Q: What is the starting design, and how does it sit?

A: It is a 68-residue minibinder against 1-acyl-sn-glycerol-3-phosphate acyltransferase from Thermosediminibacteraceae. Every structure and outcome here is computed, with nothing measured in a lab.

Q: Here are the sequences.

Target: MPKEGPLIVVSNHQSILDPLVIMAYIPRKLRFLAAAYLFKIPGLNILLRLYGAIPVNDTERGDISSLKKALRILKGGGAVALFPEGGVSPDGKLRPFKQGFAYLALKSGAAVLPVAVKGTTDVLPVGRYFPKRGRIELKVGEPISVGKKDRISSADEEWLGEVSKMVEESVRALLF

Starting binder: DKEAAIEFLRRLSEFVKKNPEYKGIGELIARIIEKAFEQEGFSEEEKKEIEEALKNVDIEEFVKGFAQ

The two are predicted to dock like this:
Amino acid sequence: MPKEGPLIVVSNHQSILDPLVIMAYIPRKLRFLAAAYLFKIPGLNILLRLYGAIPVNDTERGDISSLKKALRILKGGGAVALFPEGGVSPDGKLRPFKQGFAYLALKSGAAVLPVAVKGTTDVLPVGRYFPKRGRIELKVGEPISVGKKDRISSADEEWLGEVSKMVEESVRALLF
Amino acid sequence: DKEAAIEFLRRLSEFVKKNPEYKGIGELIARIIEKAFEQEGFSEEEKKEIEEALKNVDIEEFVKGFAQ
Repeated sequence: MPKEGPLIVVSNHQSILDPLVIMAYIPRKLRFLAAAYLFKIPGLNILLRLYGAIPVNDTERGDISSLKKALRILKGGGAVALFPEGGVSPDGKLRPFKQGFAYLALKSGAAVLPVAVKGTTDVLPVGRYFPKRGRIELKVGEPISVGKKDRISSADEEWLGEVSKMVEESVRALLF
Repeated sequence: DKEAAIEFLRRLSEFVKKNPEYKGIGELIARIIEKAFEQEGFSEEEKKEIEEALKNVDIEEFVKGFAQ
């Protein structure tokens, strides 16, 4: 687990608790790219602000301002975290990864750290608290280096897709 | 210099004792706050901002927000 240098933490997402698990156990200050609505949820909003999270206003179109902020953090040697499925997957199935993190990795030279979170749905009170039957697991994979390229063109789209698939499979392997 | 964080953690512990359904969430929050003061990457200025934010937090609202 890289202790310094540009890092992109990429995780599956099944619960609003997933950022808490990653914040609690990954030994880096992680700047989450988080949907803007999360900044209105009491408790979570305080933690997101304290960790310097980057609000994303339109996850489908991308937010150029948030992307530039993430690149600046990465080029300064900082760490960002994101959930490339684009939202919570309440059925626990891993949905296809969007490619935004691969663009950030290639543009910045940051390593991609695949992470898998399991069990957070067991501790989230949904109307009533479930009895504790499982435990939260955080599995951390091997960092993936994708190289660095200052000018990214349409010719790179296939490679960004390949990186995204590789990282998705790494997270899938940690889940199972 | 982290008196607000210590008081926040005490209040959090009391809340969880009265509301055990939030024990798992409470443990995560406590670990996150403790690590922010021990972990590299937070400046002394950022630690002061954490202290200020924690002074005025309604524990019940904070913890229950994750249930929404």

Which parts meet?

A: Binder helix 2 lays I25, L28 and I32 along a largely hydrophobic target helix bearing L17, L20, V21 and A24. Helices 3 and 4 cover the target's stretch from P42 to L50, and binder E46 forms a salt bridge with target K29.

Q: Step 1 is E46W/E61F/F62L. Besides that bridge, E61 touches target P42, and F62 touches target G43, I46 and L47. Does it help or harm predicted binding?

A: It harms it greatly, leaving no reliable pose. Losing the bridge and shrinking F62 are both plausible causes, but the mutations cannot be separated.

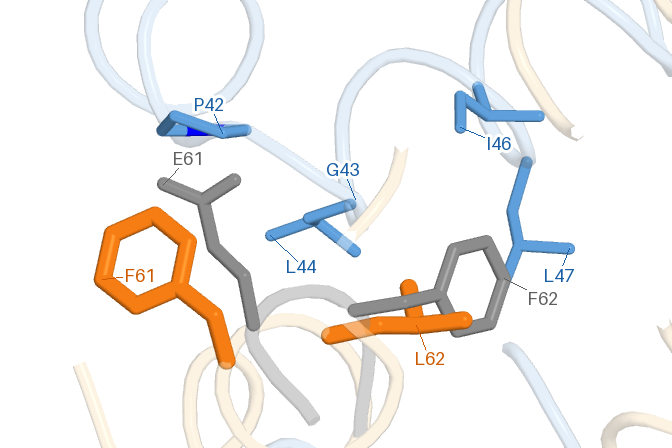
F62L and E61F near target P42, I46 and L47, with old side chains gray, new ones orange and target residues blue. The close-ups each come from a single predicted structure, whose polar contacts are dashed; the text goes by what most predictions agree on, which may be fewer bonds.

Q: In E21L/G65E/F66M, E21 has no steady partner, G65 grazes target I41 and P42, and F66 rests on target L17, L20, G43 and L44. Is affinity expected to increase?

A: No, a large decrease is expected. L21 and E65 make only faint contact. M66 reaches target L47 but loses L17 and G43, perhaps filling the space less well than a ring.

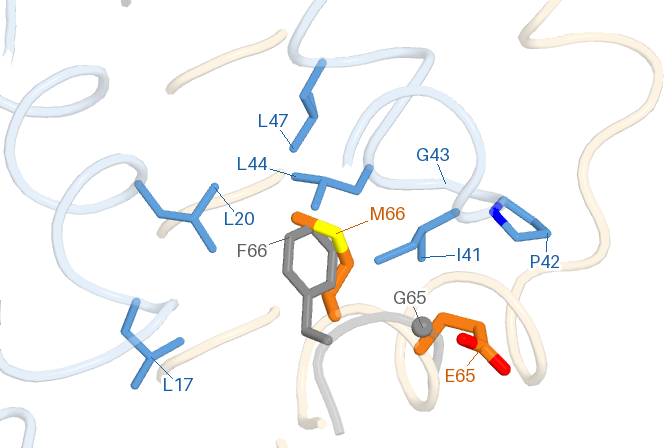
F66M and G65E beside target L17, L20, P42 and L44.

Q: F42Y/G65A changes that glycine and the loop residue lying against target K29 and Y51. Does it improve predicted recognition?

A: No, recognition worsens sharply. Y42 hydrogen-bonds to the target's L50 backbone but leaves Y51, and binder L28 loses target L20. The new bond may not repay the disturbed packing.

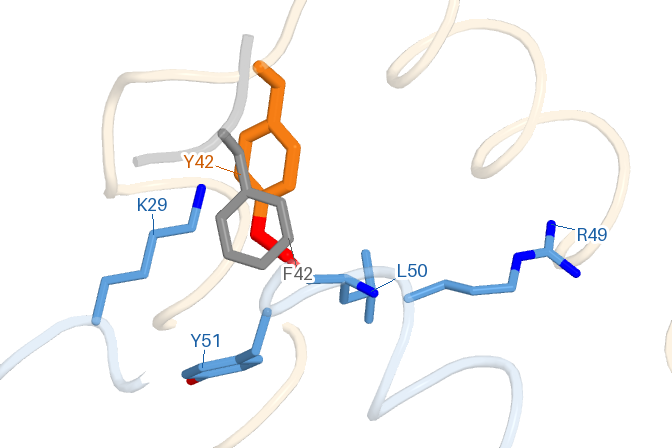
F42Y near target K29, L50 and Y51, with the old binder laid onto the new pose.

Q: In R31I/E61A, R31 lies on target A24 and Y25 and hydrogen-bonds to the A24 backbone, while E61 meets target P42. How does modelled recognition change?

A: It worsens. I31 keeps only the packing on A24, since its side chain cannot donate a hydrogen bond, and A61 hardly reaches P42. Either loss could matter.

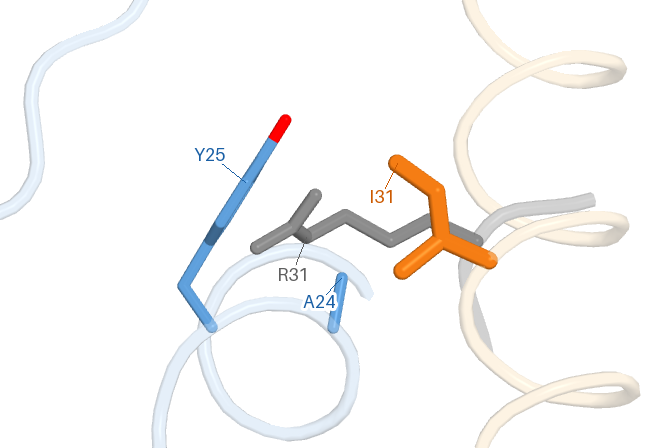
R31I beside target A24 and Y25.

Q: Y22W changes a loop residue resting on target P125. Should I prioritize it?

A: Yes, predicted binding rises, and this becomes the incumbent, the design later steps build on. W22 lies against target P131 instead, as binder I25 now does too. The broader ring probably suits proline's nonpolar face.

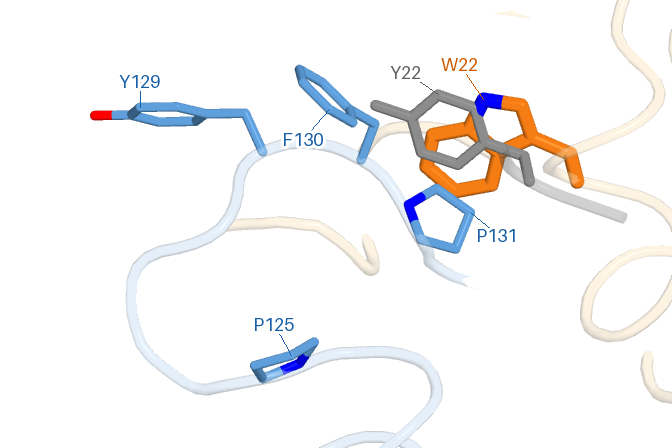
Y22W with target P125, Y129, F130 and P131.

Q: In the incumbent, F66 touches target L20, G43, L44 and L47. Does F66L help or harm?

A: It harms predicted binding. L66 retains only target L20 and L44, and binder L28 and I32 also lose packing. This single mutation suggests the patch needs more bulk than leucine offers.

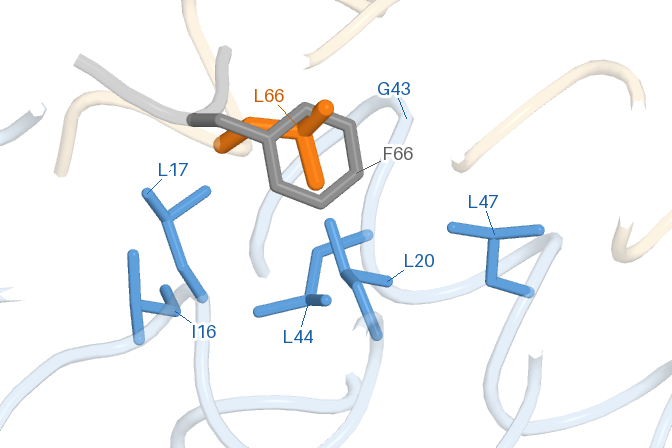
F66L among target L20, G43, L44 and L47.

Q: I25W/Q39M/F66L combines that mutation with changes to I25, on target L17 and P131, and Q39, which skims the target's I26 to K29 loop. Is higher affinity expected?

A: No, it is expected to fall steeply. M39 packs more closely, but W25 trades target P131 for L20, and binder E21 and W22 lose P131 too. That loss probably compounds the cost of F66L.

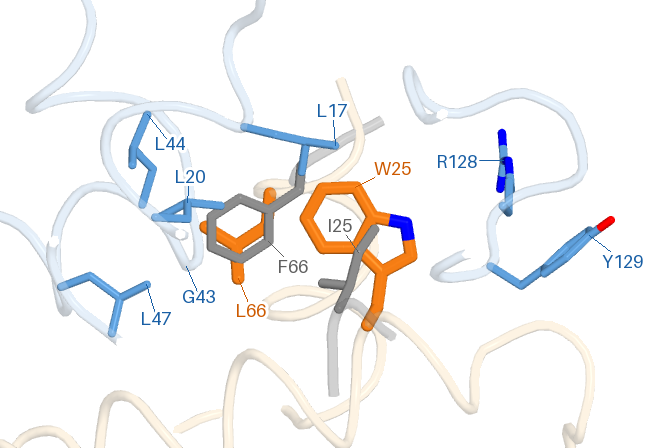
F66L and I25W near target L17, L20, L44 and L47.

Q: In L28E/E46Y/A67S, L28 covers target L20, V21 and Y25, E46 pairs with target K29, and A67 meets target L124 and Y129. Does predicted recognition improve?

A: No, it becomes far worse, with no dependable pose. Burying a charge on a greasy patch while removing a salt bridge is a likely explanation.

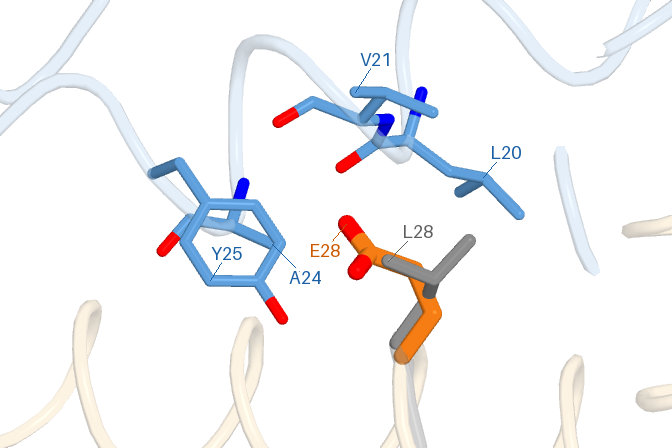
L28E near target L20, V21 and Y25, with the variant laid onto the earlier design's pose.

Q: L28I/E61Y/G65A changes the same leucine and both binder residues beside target P42. What happens to modelled recognition?

A: It worsens greatly. I28 keeps only target L20, Y61 and A65 scarcely meet P42, and F66 loses target G43. Isoleucine's early branch may limit its reach, though the other mutations could be responsible.

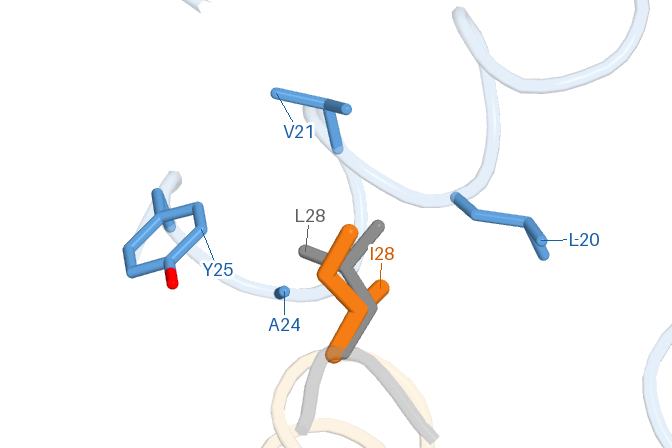
L28I against target L20, V21, A24 and Y25.

Q: In G24T/I32V/A53E, G24 has no steady partner, I32 nestles among target L20, M23, A24, L47 and Y51, and A53 brushes target I46 and L50. Should I prioritize it?

A: Yes, predicted binding rises, making this the incumbent. T24 packs against target V123 and I136 and hydrogen-bonds to the G134 backbone. V32 keeps the old partners, and E53 forms a salt bridge with target R49. The added contacts probably explain the gain, though no mutation is isolated.

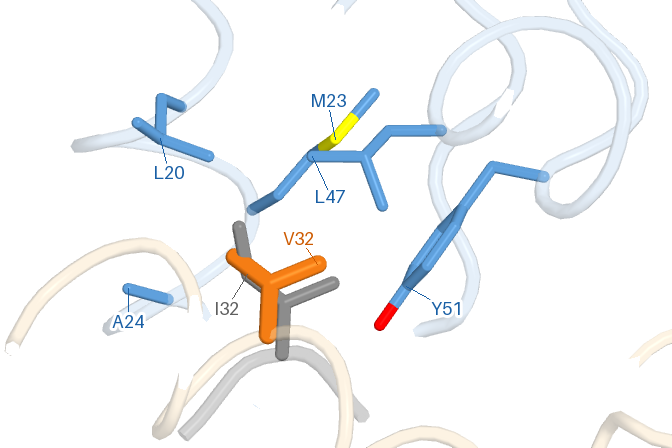
I32V among target L20, M23, A24, L47 and Y51.

Q: T24Q/I25R changes that threonine and its neighbour, now on target L17, V123 and P131. Does it help or harm?

A: It harms predicted binding. Q24 loses target I136 and the hydrogen bond, while binder positions 21, 22 and 25 all lose target P131. Long polar side chains seem ill-suited to this nonpolar surface.

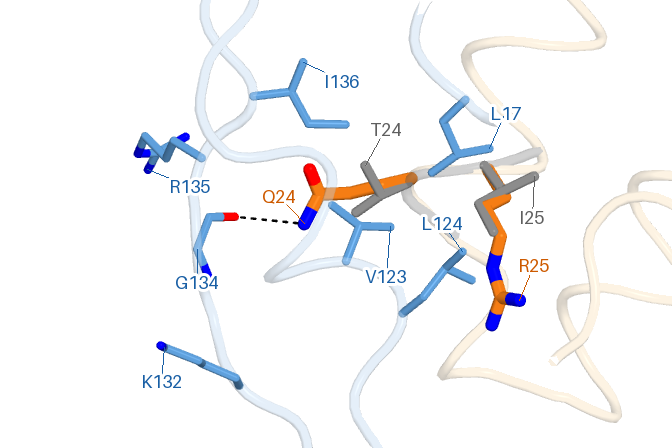
I25R and T24Q near target L17, V123, G134 and I136.

Q: In G65Y/Q68M, G65 grazes target I41 and P42, and Q68 grazes target P42 and Y129. Is affinity expected to increase?

A: No, a large drop is expected. Y65 does pack on I41 and P42, but M68 finds no steady partner, binder E61 loses P42, and binder I29 loses target L20. Added bulk at 65 may shift the binder's seating.

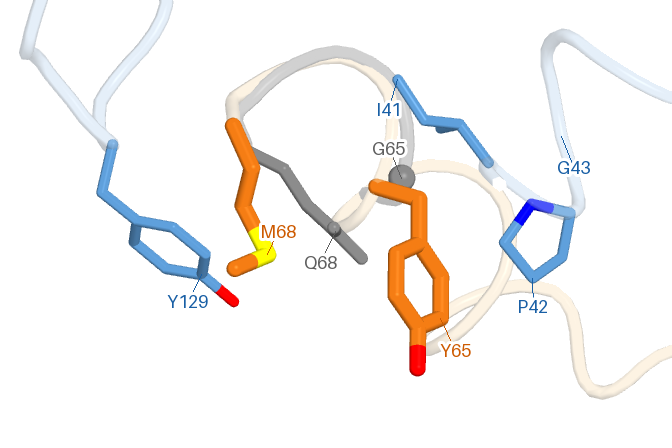
G65Y and Q68M beside target I41, P42 and Y129.

Q: T24 touches target V123 and I136 and bonds to the G134 backbone. Does T24V improve predicted recognition?

A: No, it is about the same, so T24 stays. Valine keeps the packing without the hydrogen bond, suggesting that a compact, branched shape matters more than the hydroxyl.

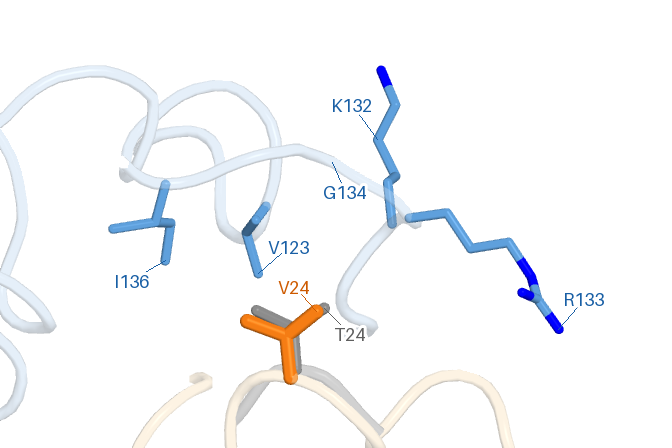
T24V with target V123, G134 and I136.

Q: In K35N/A36M, K35 rests on target A24 and A36 just reaches target Y51. How does modelled recognition change?

A: It improves, and this becomes the incumbent. N35 hydrogen-bonds to the backbone of target M23 and I26, and M36 packs against target L50 and Y51. Binder P20 and Q39 gain hydrogen bonds, while R31 and V32 lose theirs. A short amide and a longer hydrophobe seem to fit here, though their shares are unknown.

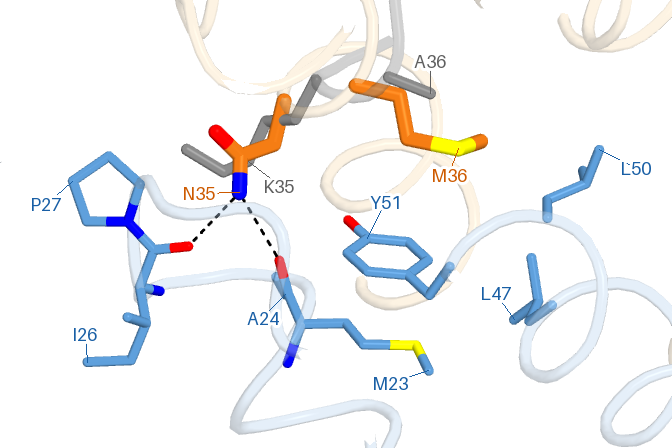
K35N and A36M near target M23, I26, L50 and Y51.

Q: In E21M/L28Y, E21 lies on target P131, and L28 on target L20 and V21. Should I prioritize it?

A: There is no particular reason to, as predicted binding is about unchanged and the incumbent stays. M21 adds target F130, and Y28 adds packing and hydrogen bonds around target Y25 and I136. Binder P20 loses its bond to target R133, and A67 loses target L124, so gains and losses may cancel.

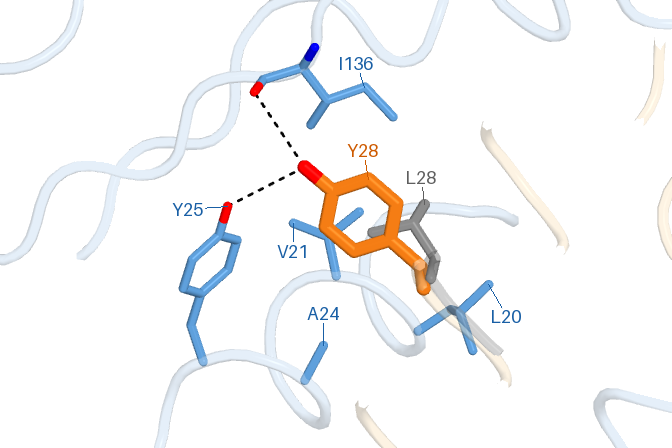
L28Y with target L20, V21, Y25 and I136.

Q: In I29A/N35R/E46I, I29 touches target L20, N35 bonds to the target's M23 and I26 backbone, and E46 pairs with target K29. Does it help or harm?

A: It harms predicted binding. A29 hardly reaches L20, R35 bonds to the target's A24 backbone instead, and I46 cannot form a salt bridge. Any of these could contribute.

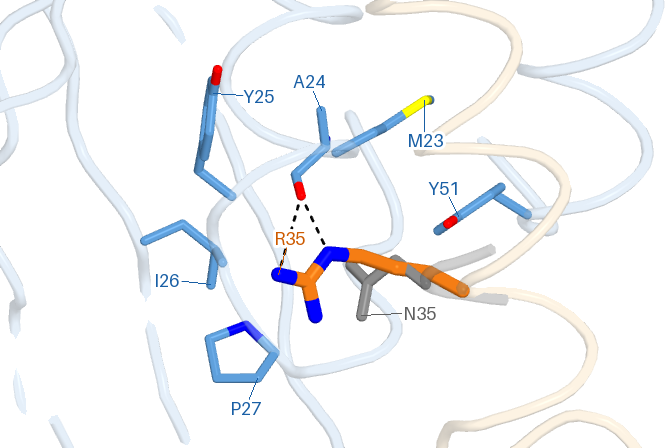
N35R beside target M23, A24, Y25 and I26.

Q: Which design is best overall?

A: The one carrying Y22W/G24T/I32V/K35N/A36M/A53E. It is predicted to bind far better than the start, with a confidently modelled interface.

Final binder: DKEAAIEFLRRLSEFVKKNPEWKTIGELIARVIENMFEQEGFSEEEKKEIEEELKNVDIEEFVKGFAQ

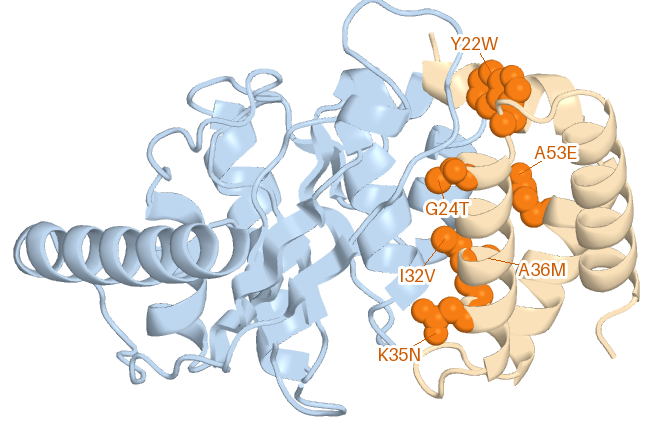
The final complex, with target pale blue, binder pale orange and side chains that differ from the start as orange spheres.

Q: What does this target want from a binder?

A: The predictions favor a hydrophobic core, with binder I25, L28, I29, V32, M36, F62 and F66 covering the target's helices around L20 and L47. Position 28 seems to accept tyrosine too. At the edge, they favor tryptophan at 22 against target P131, and threonine or valine at 24 against target V123 and I136. Polar support comes from N35 bonding to target backbone, and from E46 and E53 facing target K29 and R49.

They disfavor leucine at 66. Charges at 25 or 28, replacing E46 and enlarging G65 also look worth avoiding, though these appear only alongside other mutations. Extra contacts alone do not ensure a predicted gain, especially when existing packing slips.